# Side-chain changes in a minibinder against an archaeal elongation factor-like protein

The target was a translation elongation factor-like protein from Archaea, possibly a single domain of it. Its site consisted of a surface of β-strands and the neighbouring loops.

Target sequence: MSGEAVGRVFAYFKNVNVAAVELVAPLSVGDRIRITGATTDIEMTVDSMEIDRVPIESATAGQSVGLLVPERVRTNDQVSMA

Starting binder, a helical miniprotein of 92 residues: MSLSKRMYEILEELLEEVEEPLKAEGLGGVYEELKDIVDEYKGMEMSPDEIRTAYKQVKFLYKLNKGDFSEEVIEIFEKKLEEMKEVVEALQ

The predicted pose of the binder on its target:
Amino acid sequence: MSGEAVGRVFAYFKNVNVAAVELVAPLSVGDRIRITGATTDIEMTVDSMEIDRVPIESATAGQSVGLLVPERVRTNDQVSMA
Amino acid sequence: MSLSKRMYEILEELLEEVEEPLKAEGLGGVYEELKDIVDEYKGMEMSPDEIRTAYKQVKFLYKLNKGDFSEEVIEIFEKKLEEMKEVVEALQ
Repeated sequence: MSGEAVGRVFAYFKNVNVAAVELVAPLSVGDRIRITGATTDIEMTVDSMEIDRVPIESATAGQSVGLLVPERVRTNDQVSMA
Repeated sequence: MSLSKRMYEILEELLEEVEEPLKAEGLGGVYEELKDIVDEYKGMEMSPDEIRTAYKQVKFLYKLNKGDFSEEVIEIFEKKLEEMKEVVEALQ
């Protein structure tokens, strides 16, 4: 479970602290994830997730979701299950 | 013109065309987010993956904010997103 790939960050929107993530595996509100990259290493709980500003409880591979993140992340940062 | 140069031209045109209406509508923050996207590609020879990523980034920004946009801004974004989509399709 830990370390399994979940997705990849393709944008970060600083005014709302939202990371845009393209998923390669299922993700649900409540999951623990780790976001890692050259300048990023954070662990967080998915407290909220959205598609087109609509809150959702879960998403599947192939979907692009907005995640509220505690700090800046970068394009190409990896998202994995913590 | 290479697909990389064409994509950047479209990004730059989008940024230029929406500056005034976004700011007039109180959406200067969205303009800043778009500018940040466009600036990351300045002077870059984009790979096919980077071209696809630029399209996804602008599309996501648009979808995230379109409910707040005027018809003028919507028309500009949709025109430019279609132009970007054509560049992405040309990569095939």

The binder's second helix lay against the target's Phe13, Lys14 and Asn15. Its third helix crossed the target's Phe10 and Phe13 and reached the loop bearing Asp52 and Arg53.

All structures and binding effects described here were computed, not measured. Each mutant carried one change to the binder and was compared with the parent, the best design up to that point.

## Glu33Tyr

Glu33Tyr produced a large predicted loss in binding. In the parent, this second-helix glutamate rested against the target's Phe13 and hydrogen-bonded to the backbone of Lys14 and Asn15. The mutant could not be placed reliably on the target, so its contacts are unknown, but a bulky ring was probably a poor substitute for the carboxylate.

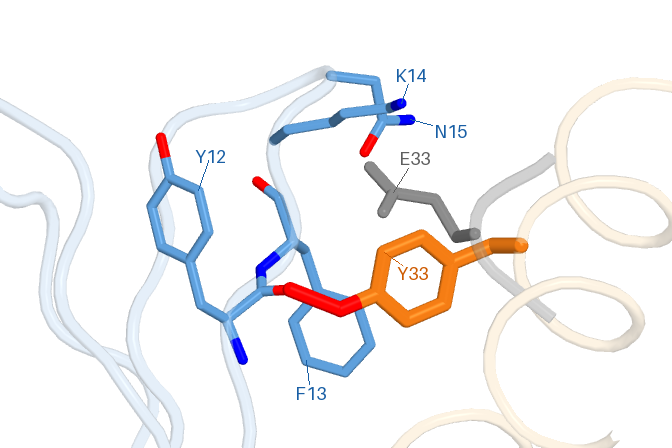
Glu33Tyr beside the target's Tyr12, Phe13, Lys14 and Asn15, with the old side chain gray, the new one orange and target residues blue. In every panel, a dashed line is a polar contact in that particular model; the text counts only contacts that most of the models share.

## Lys56Met

Lys56Met gave a predicted gain and became the parent. On the third helix, lysine had touched the target's Phe10 and formed a salt bridge with Glu22. Methionine gave up the bridge but lay against both residues. An uncharged, flexible chain may suit the aromatic ring better, and it avoids the cost of drawing a charge out of water.

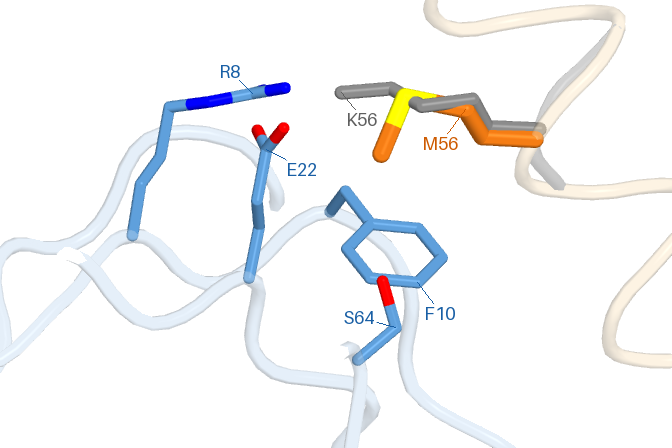
Lys56Met with the target's Arg8, Phe10, Glu22 and Ser64.

## Leu64Met

A further predicted gain came with Leu64Met, which was carried forward alongside Met56. In the parent, this third-helix leucine contacted the target's Phe13. Methionine kept that contact, leaned against the target's Arg53 and made a backbone hydrogen bond to it. The binder's Phe60 also picked up the target's Ser64. The longer, unbranched chain probably spanned the space between strand and loop more easily.

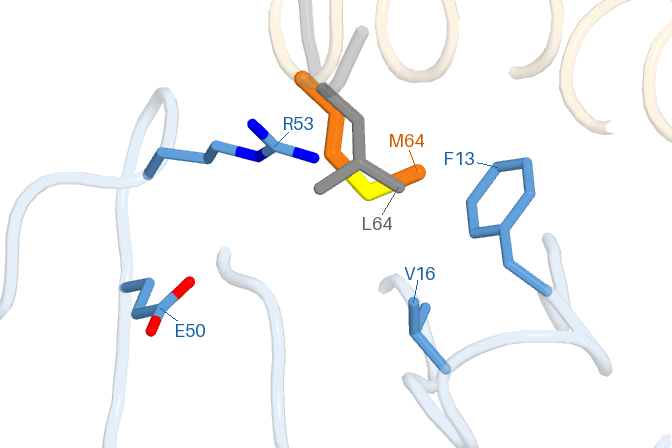
Leu64Met with the target's Phe13, Val16, Glu50 and Arg53.

## Gly67Gln

Gly67Gln left predicted binding about the same and was not kept. Glycine, late in the third helix, had made no lasting contact, whereas glutamine reached the target's Arg53. An added contact at the rim of an interface need not bring a benefit.

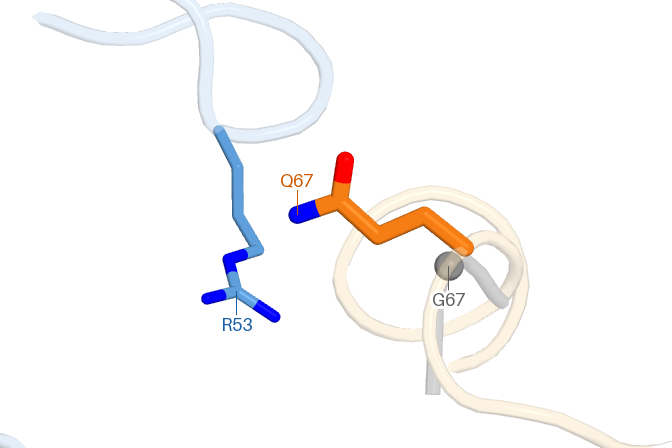
Gly67Gln near the target's Arg53.

## Ser47Thr

Ser47Thr was neutral in the predictions, and the parent stayed. Neither small hydroxyl side chain engaged the target from this binder loop.

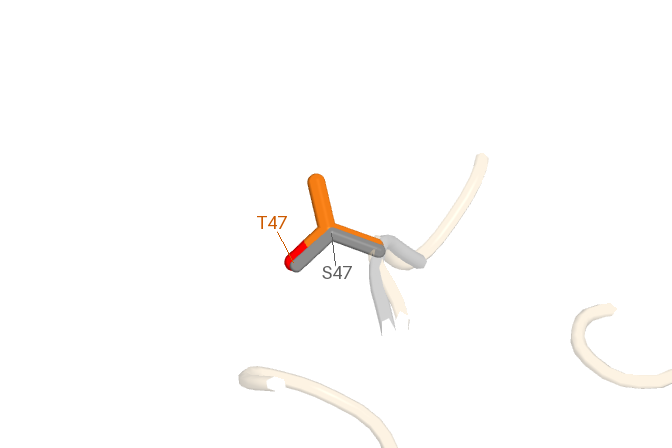
Ser47Thr, with no target residue near enough to show.

## Phe60His

With Phe60His, the predicted loss was large. From the third helix, phenylalanine had covered the target's Phe10, Phe13, Ala20, Ser64, Val65 and Gly66. Histidine retained Phe10, Phe13 and Ala20 but let go of the rest. Its smaller ring probably filled the site less well while burying polar nitrogens against a mostly nonpolar surface.

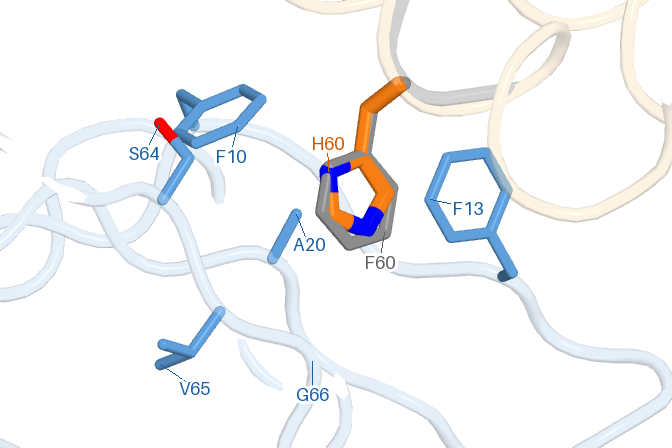
Phe60His among the target's Phe10, Phe13, Ala20, Ser64, Val65 and Gly66.

## Glu33Phe

Glu33Phe led to a large predicted loss. The ring settled against the target's Tyr12 and Phe13 but could not reproduce glutamate's hydrogen bonds to the Lys14 and Asn15 backbone. The binder's Phe60 also lost touch with the target's Gly66. Aromatic contact apparently could not make up for the missing polar bonds.

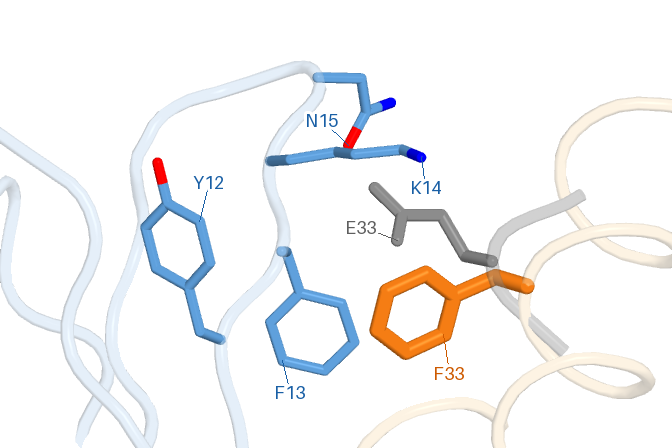
Glu33Phe with the target's Tyr12, Phe13, Lys14 and Asn15.

## Glu32Arg

The outcome for Glu32Arg was a predicted loss. This second-helix glutamate had only grazed the target's Lys14, and arginine made no persistent contact. The binder's Phe60 again slipped off the target's Gly66. Reversing the charge near a lysine may have been unfavorable, though the contacts alone do not settle the cause.

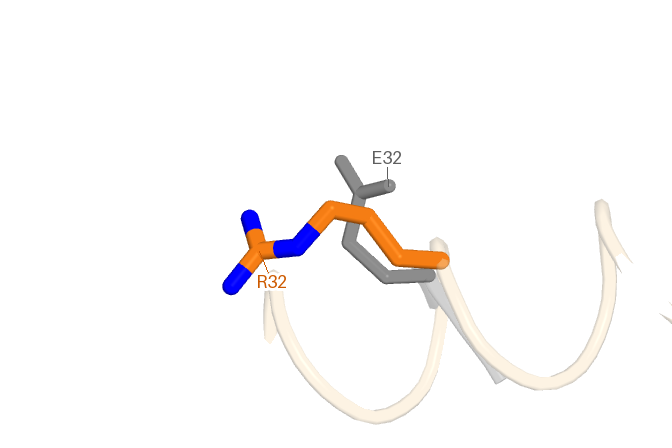
Glu32Arg, with no target residue within drawing distance.

## Glu33Asp

Glu33Asp made little predicted difference, so glutamate remained. Aspartate preserved the contact with the target's Phe13 and the backbone hydrogen bonds to Lys14 and Asn15, and it also nestled against Asn15. Elsewhere, the binder's Asp36 pressed against the target's Lys14, and its Gln57 reached the target's Ala11. The carboxylate seemed to matter more than the length of its tether.

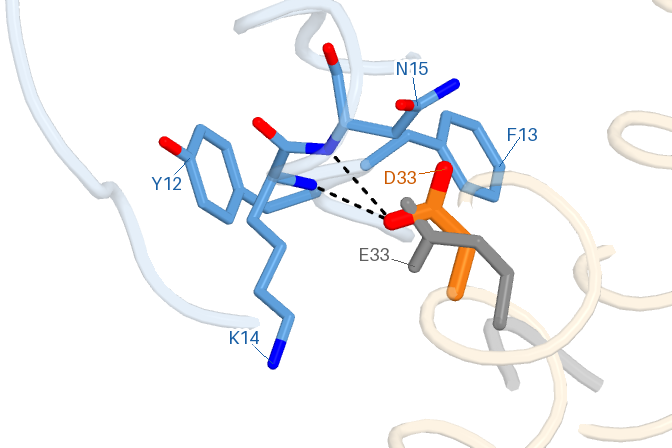
Glu33Asp with the target's Tyr12, Phe13, Lys14 and Asn15.

## Arg6Glu

Predicted binding was essentially unchanged by Arg6Glu, which was set aside. This charge reversal lay on the first helix, where neither side chain engaged the target.

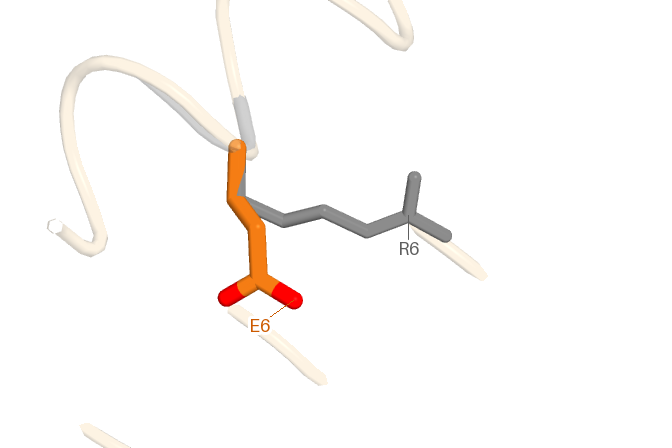
Arg6Glu, with no target residue close enough to appear.

## Arg52Thr

Arg52Thr brought neither a predicted gain nor a loss, and arginine stayed. On the third helix, it had formed a salt bridge with the target's Glu22 while sitting near the similarly charged Arg8. Threonine interacted with neither. Removing an attraction and a repulsion together may have cancelled out.

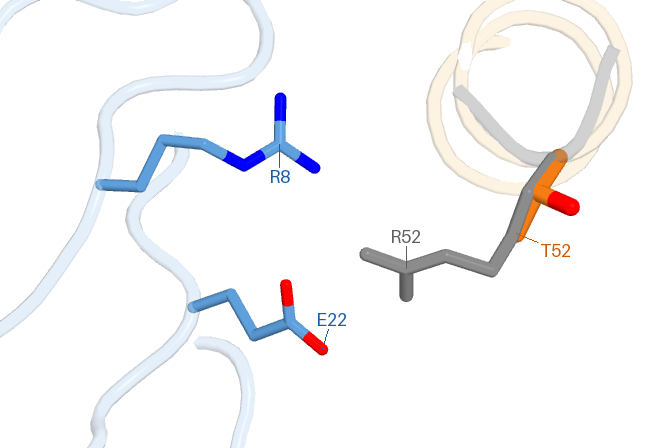
Arg52Thr near the target's Arg8 and Glu22.

## Glu33Ser

Glu33Ser resulted in a predicted loss. Serine merely brushed the target's Phe13 and Asn15, and glutamate's hydrogen bonds to the loop backbone disappeared. Polarity alone seemed insufficient, as the short hydroxyl side chain lacked the reach and charge of a carboxylate.

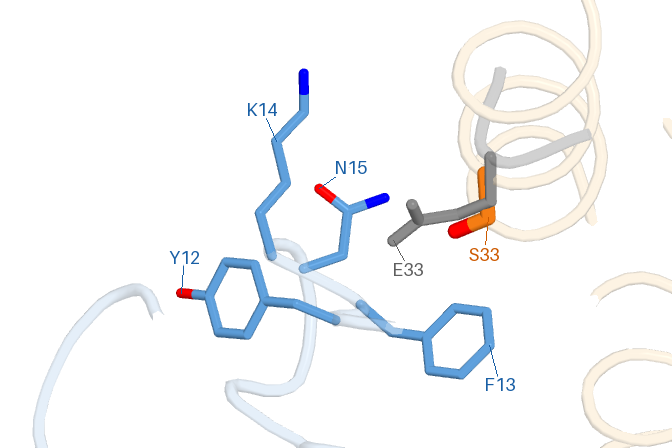
Glu33Ser with the target's Tyr12, Phe13, Lys14 and Asn15.

## Met56His

A large predicted loss followed Met56His. Methionine had touched the target's Phe10 and Glu22, but histidine kept only Phe10, and the binder's Phe60 lost the target's Gly66. Since lysine and methionine had both reached Glu22, this position probably needed a long, flexible chain more than a rigid polar ring.

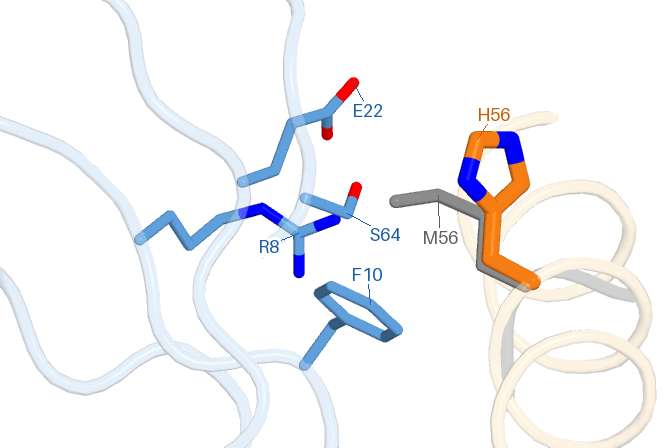
Met56His with the target's Arg8, Phe10, Glu22 and Ser64.

## Lys63Asn

Lys63Asn had no appreciable predicted effect and was not adopted. Both side chains lay against the target's Asp52 from the third helix. The lysine had formed no salt bridge there, which may explain why its charge was dispensable.

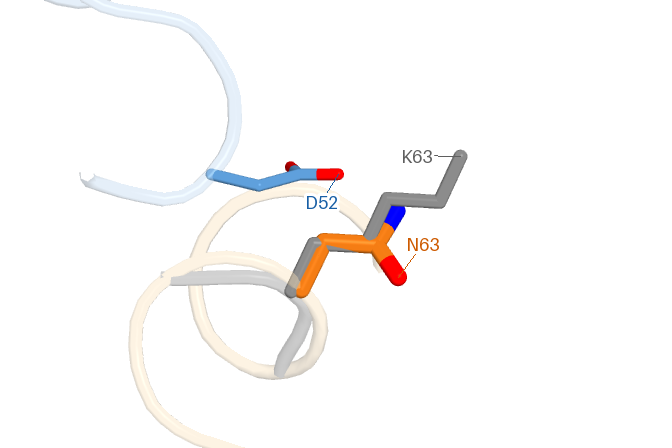
Lys63Asn beside the target's Asp52.

## Gln57Trp

For Gln57Trp, the predictions showed a large loss. This third-helix glutamine had rested against the target's Phe10 and hydrogen-bonded to both its backbone and Thr75. No trustworthy bound arrangement emerged for the mutant. Tryptophan was plausibly too bulky, and it lacks the paired donor and acceptor of an amide.

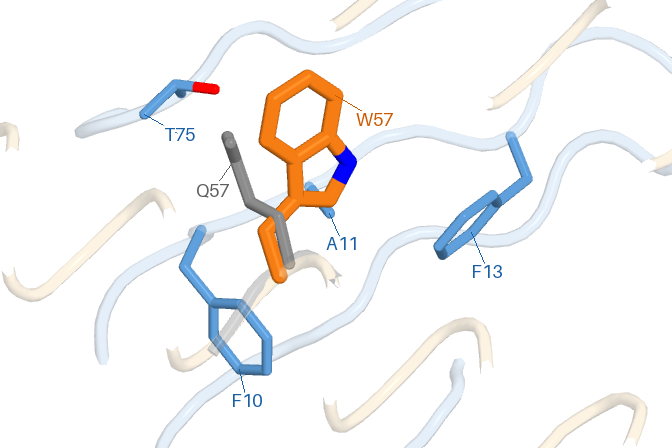
Gln57Trp with the target's Phe10, Ala11, Phe13 and Thr75.

## Phe60Ala

Phe60Ala caused a predicted loss. Alanine still touched the target's Phe10 and Phe13 but could not reach Ala20, Ser64, Val65 or Gly66. The binder's Glu33 gained contact with the target's Asn15. The loss was milder than with histidine, suggesting that a polar ring in this site cost more than an unfilled space.

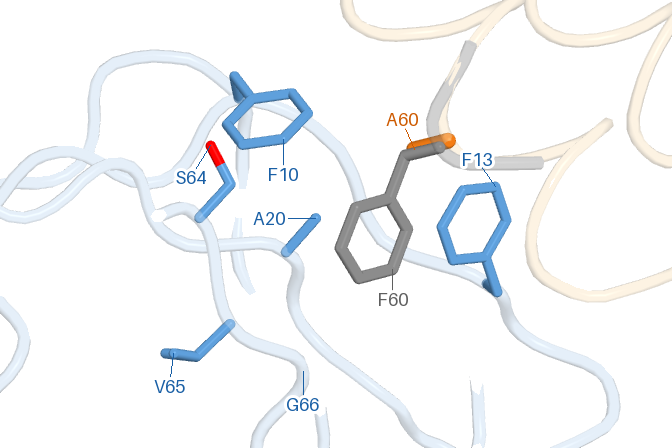
Phe60Ala among the target's Phe10, Phe13, Ala20, Ser64, Val65 and Gly66.

## Leu61His

Leu61His came out as a predicted loss. Like leucine, histidine contacted the target's Phe13 from the third helix. However, the binder's Glu33 lost its own contact with Phe13 and its hydrogen bonds to the Lys14 and Asn15 backbone. Leucine may therefore have helped hold the second helix in position against the loop.

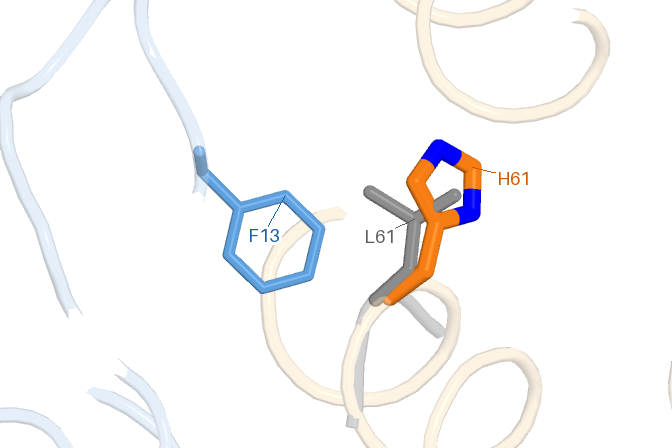
Leu61His beside the target's Phe13.

## Glu33Ile

Glu33Ile gave a predicted loss. Isoleucine fitted against the target's Phe13 and Asn15, but its hydrocarbon side chain could not take over glutamate's backbone hydrogen bonds. Of the replacements at this position, only aspartate had matched the parent, which points to the carboxylate as the important feature.

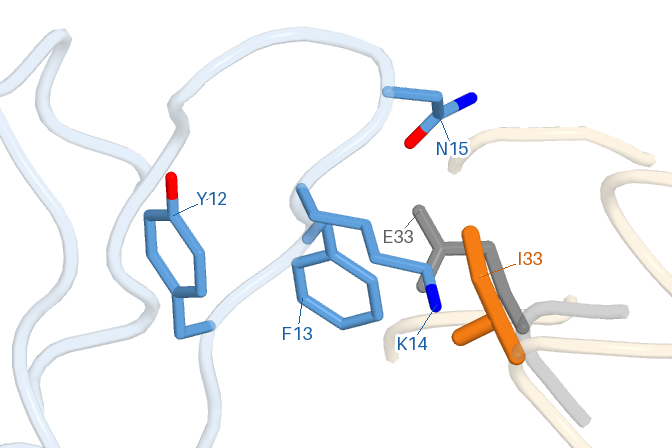
Glu33Ile with the target's Tyr12, Phe13, Lys14 and Asn15.

## Gly29Ser

The predictions put Gly29Ser about level with the parent, which was retained. At this second-helix position, glycine and serine both made only glancing contact with the target's Asn15.

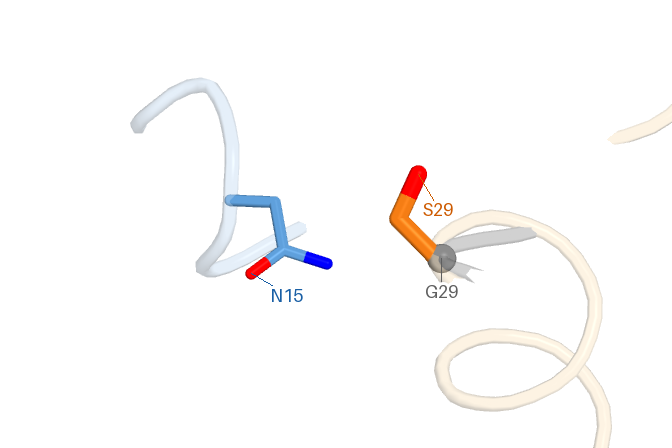
Gly29Ser near the target's Asn15.

## The final design

The best design was Lys56Met + Leu64Met. It showed a large predicted gain over the starting binder, and its interface was modelled with confidence.

Final sequence: MSLSKRMYEILEELLEEVEEPLKAEGLGGVYEELKDIVDEYKGMEMSPDEIRTAYMQVKFLYKMNKGDFSEEVIEIFEKKLEEMKEVVEALQ

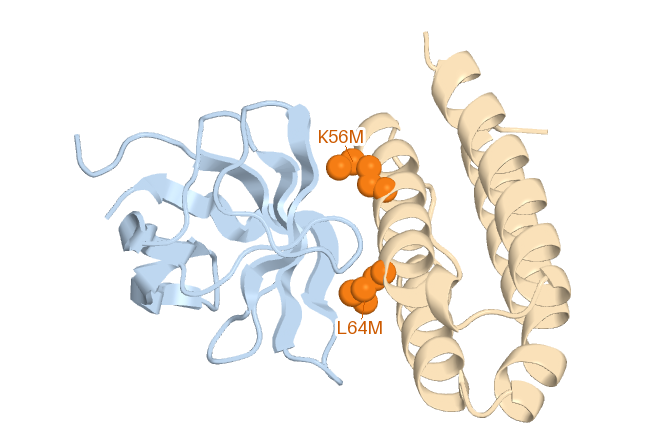
The final complex, with the target pale blue, the binder pale orange and the side chains that differ from the start as orange spheres.

## What this target wants from a binder

The predictions favored nonpolar side chains over the target's Phe10 and Phe13. Binder position 60 did best with phenylalanine, which extended to the target's Ala20 and Ser64 through Gly66. Around it, flexible methionines were preferred at 56 and 64, and leucine at 61.

They also favored specific polar partners for the target's backbone. Binder position 33 needed a carboxylate, glutamate or aspartate, facing the target's Lys14 and Asn15. Glutamine at 57 served the target's Phe10 backbone and Thr75. The binder's Asp36 and Asp68 formed salt bridges with the target's Lys14 and Arg53, respectively, and its Thr53 hydrogen-bonded to the target's Arg8, but these positions were not varied.

The predictions disfavored histidine at binder positions 56, 60 and 61, alanine at 60, tryptophan at 57 and arginine at 32. Every uncharged replacement tried at 33 was also disfavored, especially the aromatic ones. The changes at 6, 29, 47, 52, 63 and 67 were tolerated but offered no predicted gain.